Designing a Minibinder for a Peptostreptococcus UPF0246 Protein

How does a small protein hold on to a surface crowded with lysines? Their charges invite acidic partners, but their side chains are flexible and well solvated, and here they lay among glutamates, small polar residues and a few hydrophobic groups. That was the problem posed by this site on the UPF0246 protein HMPREF3195_00763 from Peptostreptococcus.

Target sequence: MITFISPAKGFNETSPSPKQIPSQIEKSKIIIDSLRNMCLEELSKLMKIKEDLASLNIERFKDFKFDQNGLSALFAYSGIQYKNIDPTSLSKDDLDYMDKHLRIISGLYGCLKPSDSIYPYRLEMLTKLPLKYGNTLHKNLYDFWSDSIYKDLEENSEGVIVNLASNEYSKVIKKYVKKDIIFVTCTFKVIKKDKLKIESTASKSARGKMLRYIAKNKINDYRDLMNFTEDGYEFRKELSKTEGNEIELIFTKNAI

The starting binder had 64 residues and met the target mainly through its N-terminal loop and first helix.

Starting sequence: IEFDEDPEDLALYAERAEDDYDHLIFPGRATIADKRLIDAIVEALDDGDYDRLRRLLGEWADSQ

The two are predicted to dock like this:
Amino acid sequence: MITFISPAKGFNETSPSPKQIPSQIEKSKIIIDSLRNMCLEELSKLMKIKEDLASLNIERFKDFKFDQNGLSALFAYSGIQYKNIDPTSLSKDDLDYMDKHLRIISGLYGCLKPSDSIYPYRLEMLTKLPLKYGNTLHKNLYDFWSDSIYKDLEENSEGVIVNLASNEYSKVIKKYVKKDIIFVTCTFKVIKKDKLKIESTASKSARGKMLRYIAKNKINDYRDLMNFTEDGYEFRKELSKTEGNEIELIFTKNAI
Amino acid sequence: IEFDEDPEDLALYAERAEDDYDHLIFPGRATIADKRLIDAIVEALDDGDYDRLRRLLGEWADSQ
Repeated sequence: MITFISPAKGFNETSPSPKQIPSQIEKSKIIIDSLRNMCLEELSKLMKIKEDLASLNIERFKDFKFDQNGLSALFAYSGIQYKNIDPTSLSKDDLDYMDKHLRIISGLYGCLKPSDSIYPYRLEMLTKLPLKYGNTLHKNLYDFWSDSIYKDLEENSEGVIVNLASNEYSKVIKKYVKKDIIFVTCTFKVIKKDKLKIESTASKSARGKMLRYIAKNKINDYRDLMNFTEDGYEFRKELSKTEGNEIELIFTKNAI
Repeated sequence: IEFDEDPEDLALYAERAEDDYDHLIFPGRATIADKRLIDAIVEALDDGDYDRLRRLLGEWADSQ
């Protein structure tokens, strides 16, 4: 069973030593070379950010490194999801489980192991960056990465992939999922005035705690995910769905 | 900043805007105006009001 998660926009300054460089670094180099060739106005329009913020990203891309002296990816990302994973409190055995069974999806790096060496960047998967690779002009990052992120997950999945990512990042995988792979999505909803809503902050917190639950219990059977009860969530079998190889596990909590 | 994307991509940009807002909450930098704008973005997406959603996403991008 392999689980995948979204990256974050924020980065910590320190981490444990990374174990290796990312597996698809040659594609990352093509992306960085394209970004380096953009002027401030082009980058601002591309990323849909103000020129002040775009100028900070230009500095990051100018001298961008691909060596093993970066940050360990699981510890590098900062945000609500990653705080609820709480990597610094995990044991060596928990982290070893995650290196085998967790992948972080990135617009720049593709598919990351928790212990991969990364440097701070800003590039979202939805960014419509045209890229030439070989003789093909790819229209965006989804086209550029193609099935290569899915193939990395499939090879390590033992037939089961668990989705704890946002829609932006899960989109690069869902298109390629083969029928013989069990694809499990965990969906976290808040009950508010008798309605079910997906709330961004609550979903990220729950995804982080679910991943922590998976790692601490060394879960390899997706049916054991149904026992997750952190933050007042409960599994709702009656709301959950199975359509062929696609499974949606729905968890709900009360608002307030 | 202009958003002329299709509805599917606008939904992903709305998800990103909520993600950006979450990064403001943690350092205590989120304002009442930021919350109101994010709440309006979520409402516009839920209503399928994509013209309004494009304007609100532009306002969000310009405010960041």

All structures and effects here came from computer prediction, and none was confirmed by experiment. Each variant was built on the current lead and compared with it.

With Ile32Pro + Ile38Val, predicted affinity rose, and the variant became the current lead. Both positions lay in the binder's second helix and had no steady contact with the target before or after. Elsewhere, binder Arg16 gained a salt bridge to target Glu124, so any benefit was probably indirect.

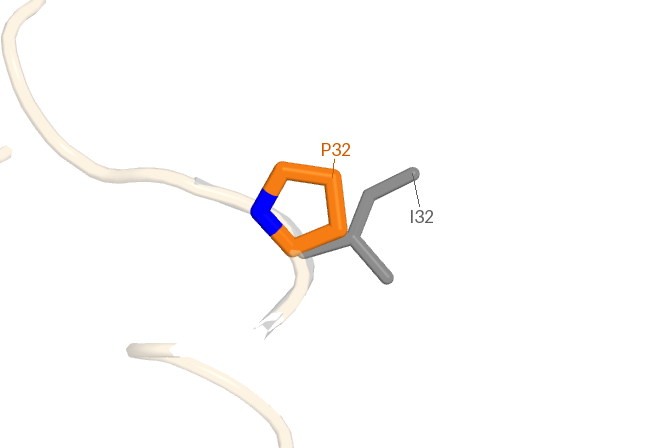
Ile32Pro, with no target residue near enough to draw; close-ups show old side chains in gray, new ones in orange and target residues in blue. Throughout, dashed lines are the polar contacts of just the one model drawn; the text counts only contacts that most of the models share.

Phe3Ala + Asp19Glu + Asp22Gln + Gln64Met had a strongly negative predicted effect, and the model could no longer place the binder reliably. In the lead, binder Phe3 rested against target Lys48, and Asp19 paired with target Lys9 and Lys204. Binder Asp22, also on the first helix, hydrogen-bonded to target Ser200 and Thr201 and paired with Lys204, while the binder's terminal Gln64 only grazed the surface. Losing an aromatic ring and disturbing both aspartates could each have mattered.

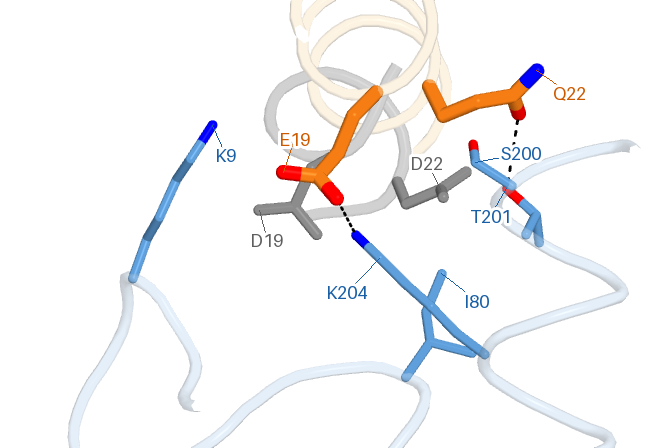
Asp22Gln and Asp19Glu, with target Lys9, Ile80, Ser200, Thr201 and Lys204.

Predicted affinity fell with Glu2Ala + Asp20Gln + Asp22Gln + Asp62Asn. Binder position 2 kept its backbone hydrogen bond to target Lys48, and position 62 stayed peripheral. Neutral Gln20, however, lost the salt bridge to target Lys9. Binder Gln22 gave up target Ile80, Thr201 and Lys204, holding only Ser200. An amide can hydrogen-bond but cannot balance a lysine's charge, which may explain the decline.

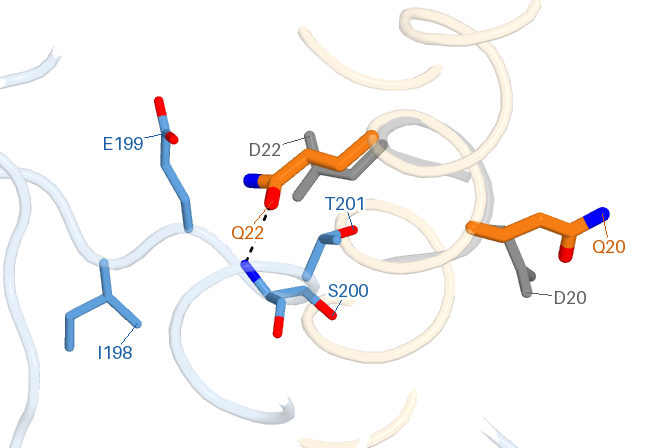
Asp22Gln and Asp20Gln, with the old binder laid onto the new pose, beside target Ile198, Glu199, Ser200 and Thr201.

For Glu5Asp + Ala33Glu, the predicted effect was positive, and both mutations were carried forward. In the binder's N-terminal loop, the shorter Asp5 kept the salt bridges to target Lys48 and Lys128, while position 33 remained away from the interface. Binder Glu8 gained a salt bridge to target Lys171. The added negative charge may have suited this basic site, but neither mutation could take the credit alone.

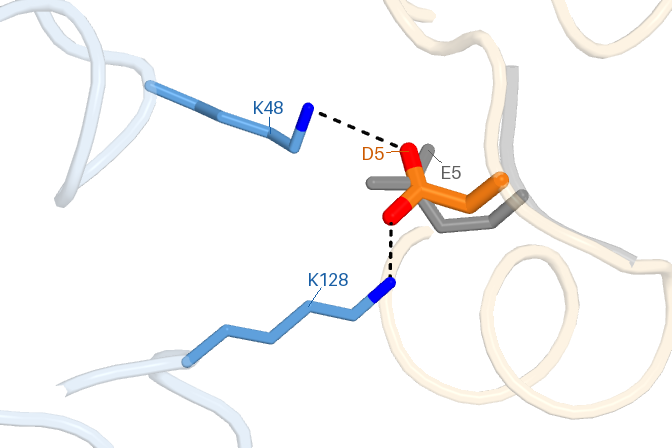
Glu5Asp, with target Lys48 and Lys128.

Glu2Ser + Asp6Ser + Asp20Glu + Asp34Asn raised predicted affinity and became the current lead. Binder Ser2 preserved the backbone bond to target Lys48, and positions 6 and 34 had no lasting contacts in either form. The visible change came at binder position 20. Aspartate had paired with target Lys9, whereas the longer glutamate lay against that lysine and reached target Arg122. This was a plausible source of the gain, although it also brought the carboxylate near target Glu124.

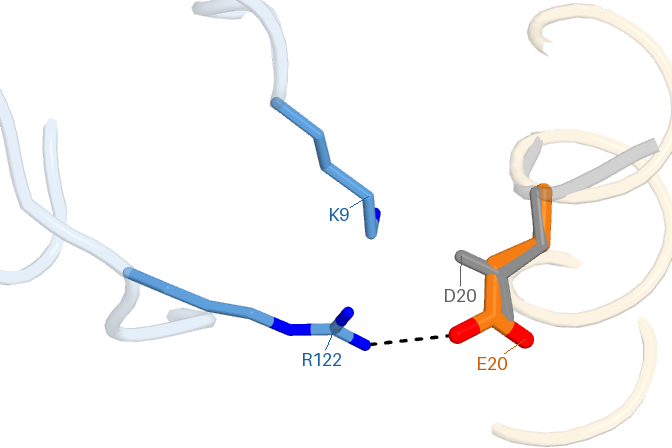
Asp20Glu, with target Lys9 and Arg122.

Glu15Arg + Glu20Gln sent predicted affinity sharply down, leaving no dependable pose. Binder Glu15 had hydrogen-bonded to target Ser166 and Asn167 and to the backbone of Asn167 and Glu168. Arginine might look attractive beside target Glu168, but its side chain donates hydrogen bonds and cannot replace a carboxylate as an acceptor. Binder Gln20 also removed the charge that had paired with target Arg122, so the blame could not be divided.

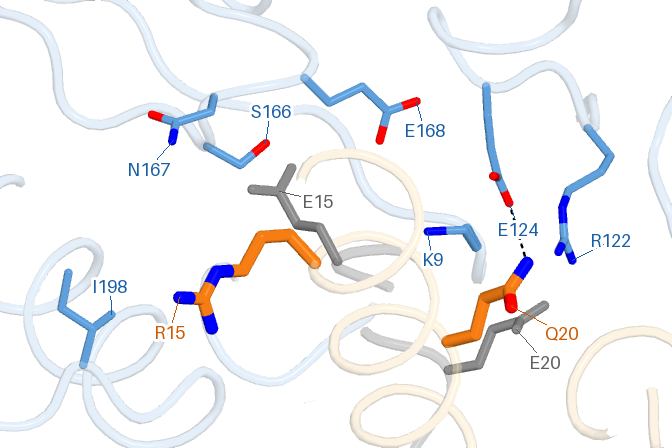
Glu15Arg and Glu20Gln, with target Lys9, Arg122, Glu124, Ser166, Asn167, Glu168 and Ile198.

Asp5Glu left predicted affinity essentially unchanged, and the lead kept Asp5. The binder's glutamate paired with target Lys48 but no longer with Lys128, and binder Asp19 stopped leaning on target Lys204. Either acid apparently served in this loop, which cautioned against crediting the earlier gain to Glu5Asp.

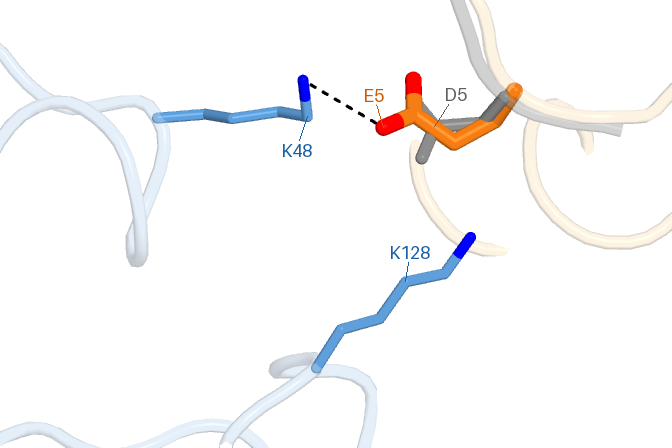
Asp5Glu, with target Lys48 and Lys128.

The predicted effect of Phe3Trp + Asp22Gln was strongly negative, with no trustworthy placement of the binder. Tryptophan kept binder position 3 aromatic but may have been too bulky beside target Lys48. Glutamine again removed the compact carboxylate that linked target Ser200, Thr201 and Lys204. Asp22Gln had accompanied the earlier, smaller decline without any change at position 3, so the larger ring may have added to the cost.

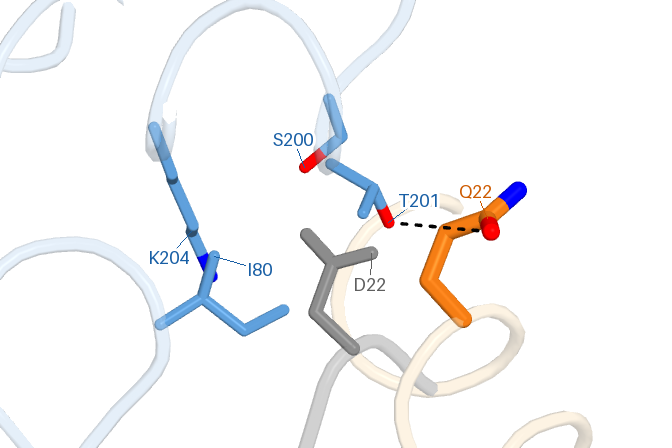
Asp22Gln, with target Ile80, Ser200, Thr201 and Lys204.

Leu12Gly alone made predicted affinity fall steeply. From the first helix, binder Leu12 had nestled against target Leu126, Asn167 and Glu168, while glycine merely brushed Leu126. Binder Ile1 also lost its hold on target Lys48, Ile49 and Lys50, and new polar contacts elsewhere did not compensate. Leucine probably supplied both hydrophobic packing and helix stability, and glycine offers neither.

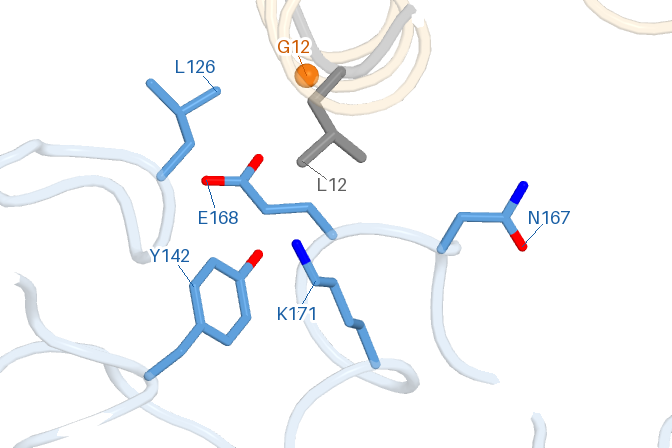
Leu12Gly, with target Leu126, Tyr142, Asn167, Glu168 and Lys171.

Phe3Asn + Asp9Leu had a large negative predicted effect. Binder Asn3 no longer settled against target Lys48, and Leu9 traded a salt bridge to target Lys128 for a glancing contact with Leu126. Binder Ile1 came loose as well. The pair suggested that the kind of partner mattered, since a ring can cover a lysine's hydrocarbon stem while a carboxylate meets its charged tip.

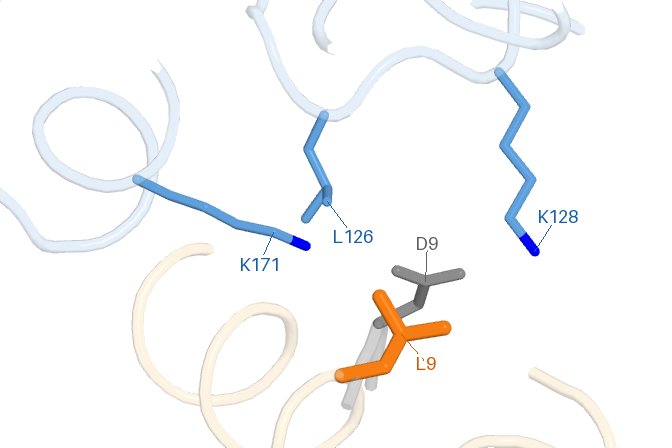
Asp9Leu, with target Leu126, Lys128 and Lys171.

With Glu15Val + Asp62Glu, predicted affinity dropped far below that of the current lead. Binder position 62, in the third helix, only skimmed target Lys50 with either acid. Binder Val15 abandoned the hydrogen bonds around target Ser166, Asn167 and Glu168 and scarcely reached Ser200, while binder Asp22 lost its bond to that serine. Short, nonpolar valine was therefore the likelier cause.

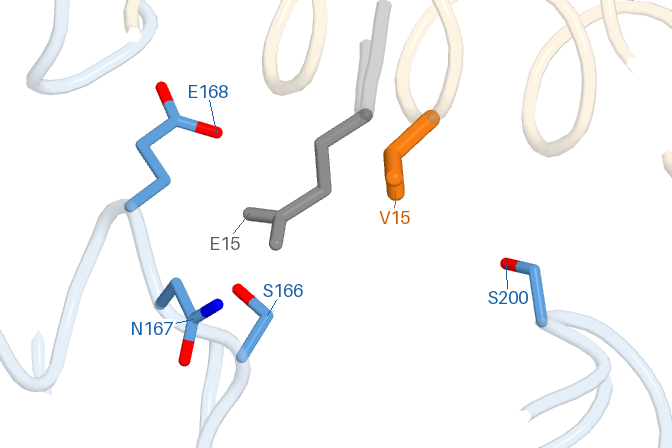
Glu15Val, with target Ser166, Asn167, Glu168 and Ser200.

Phe3Met + Glu15Ala + Asp22Ser + Ala61Leu lowered predicted affinity greatly and yielded no convincing complex. Binder Ala15 could not accept the glutamate's hydrogen bonds, Ser22 had no charge for target Lys204, and Met3 replaced the flat ring on target Lys48 with a flexible chain. Binder Ala61 had been at the fringe of the interface. Too much changed at once to single out a cause.

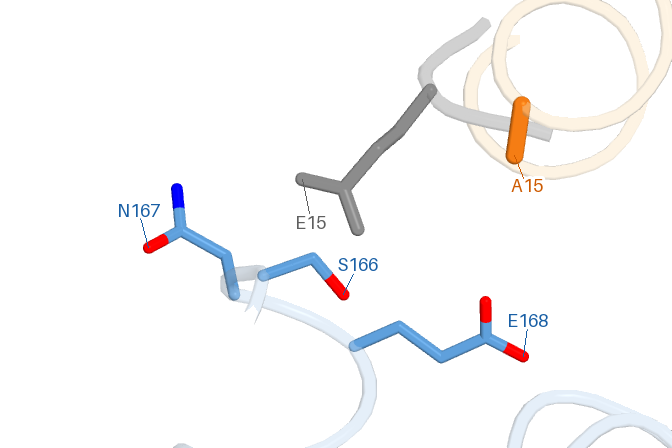
Glu15Ala, with target Ser166, Asn167 and Glu168.

Pro27Asn produced a positive predicted effect and was adopted into the current lead. Neither residue at this binder position kept steady contact with the target. Nearby, binder Phe26 gained packing against target Gly79, and Asp22 against Lys204, although binder Asp19 lost its salt bridge to target Lys9 and its packing on Lys204. Removing the rigid proline may have let this end of the first helix settle differently.

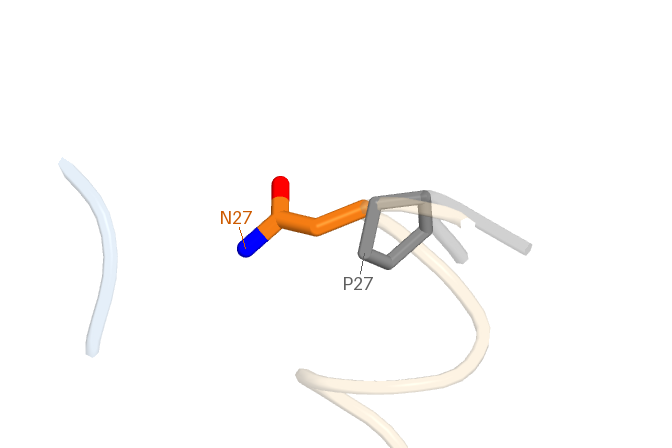
Pro27Asn, with no target residue near enough to draw.

For Asp9Leu + Glu15Leu + Glu18Ala + Glu20Ile, the predicted effect was severely negative, and no reliable pose emerged. These first-helix acids had engaged target Lys128, the Ser166 to Glu168 segment, Ser200 and Arg122, respectively. Hydrocarbon side chains could replace none of the salt bridges or hydrogen bonds, and the binder also lost much of its charge complementarity.

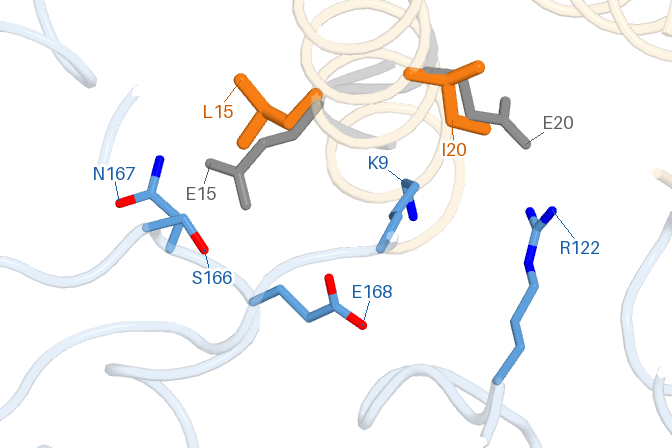
Glu15Leu and Glu20Ile, with the variant laid onto the earlier design's pose, beside target Lys9, Arg122, Ser166, Asn167 and Glu168.

Ile1Leu + Glu18Thr + Ala61Glu + Asp62Lys reduced predicted affinity. Binder Leu1 lacked isoleucine's contacts with target Lys48, Ile49 and Lys50, and Thr18 made only faint contact with target Ser200. Binder Glu61 gained a salt bridge to target Lys48, but Lys62 lost the backbone bond to target Lys50, and binder Ser2 and Asp5 lost their polar links too. The new ion pair apparently could not make up for a displaced N-terminal loop.

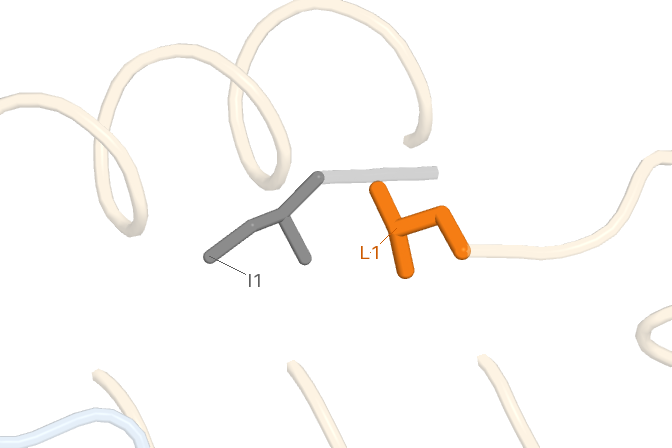
Ile1Leu, with the old binder laid onto the new pose and no target residue near enough to draw.

The best design was thus the Pro27Asn variant, with a confidently modelled interface and a predicted affinity far above the start. It carried Glu2Ser + Glu5Asp + Asp6Ser + Asp20Glu + Pro27Asn + Ile32Pro + Ala33Glu + Asp34Asn + Ile38Val.

Final sequence: ISFDDSPEDLALYAERAEDEYDHLIFNGRATPENKRLVDAIVEALDDGDYDRLRRLLGEWADSQ

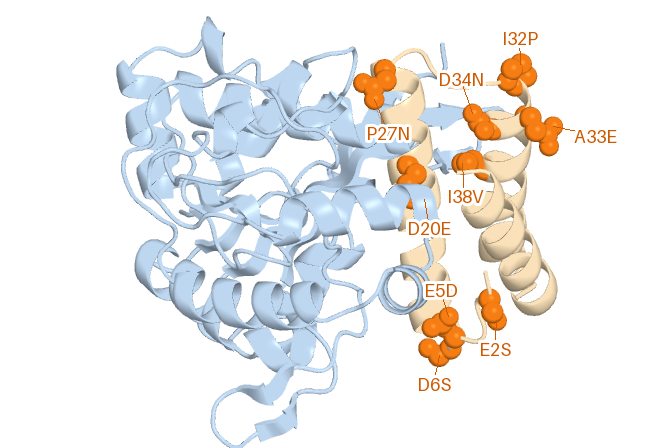
The final complex, with the target in pale blue, the binder in pale orange and side chains that differ from the start as orange spheres.

What, then, did this target want? The predictions favored an acidic first helix with a few well-placed hydrophobic groups. The clearest single case was binder Leu12, packed against target Leu126. Combined mutations pointed to binder Glu15 as an acceptor at target Ser166 to Glu168, Asp22 as a short acid at target Ser200, Thr201 and Lys204, and Asp9 and Glu20 as partners for target Lys128 and Arg122. In the binder's loop, they favored Ile1 and Phe3 against target Lys48, with either acid at position 5 and some freedom at position 2.

The predictions also favored asparagine over proline at binder position 27, just outside the interface. They argued against stripping the side chain from position 12, changing the ring at position 3, or replacing the contacting acids with amides, hydrocarbons or positive charges.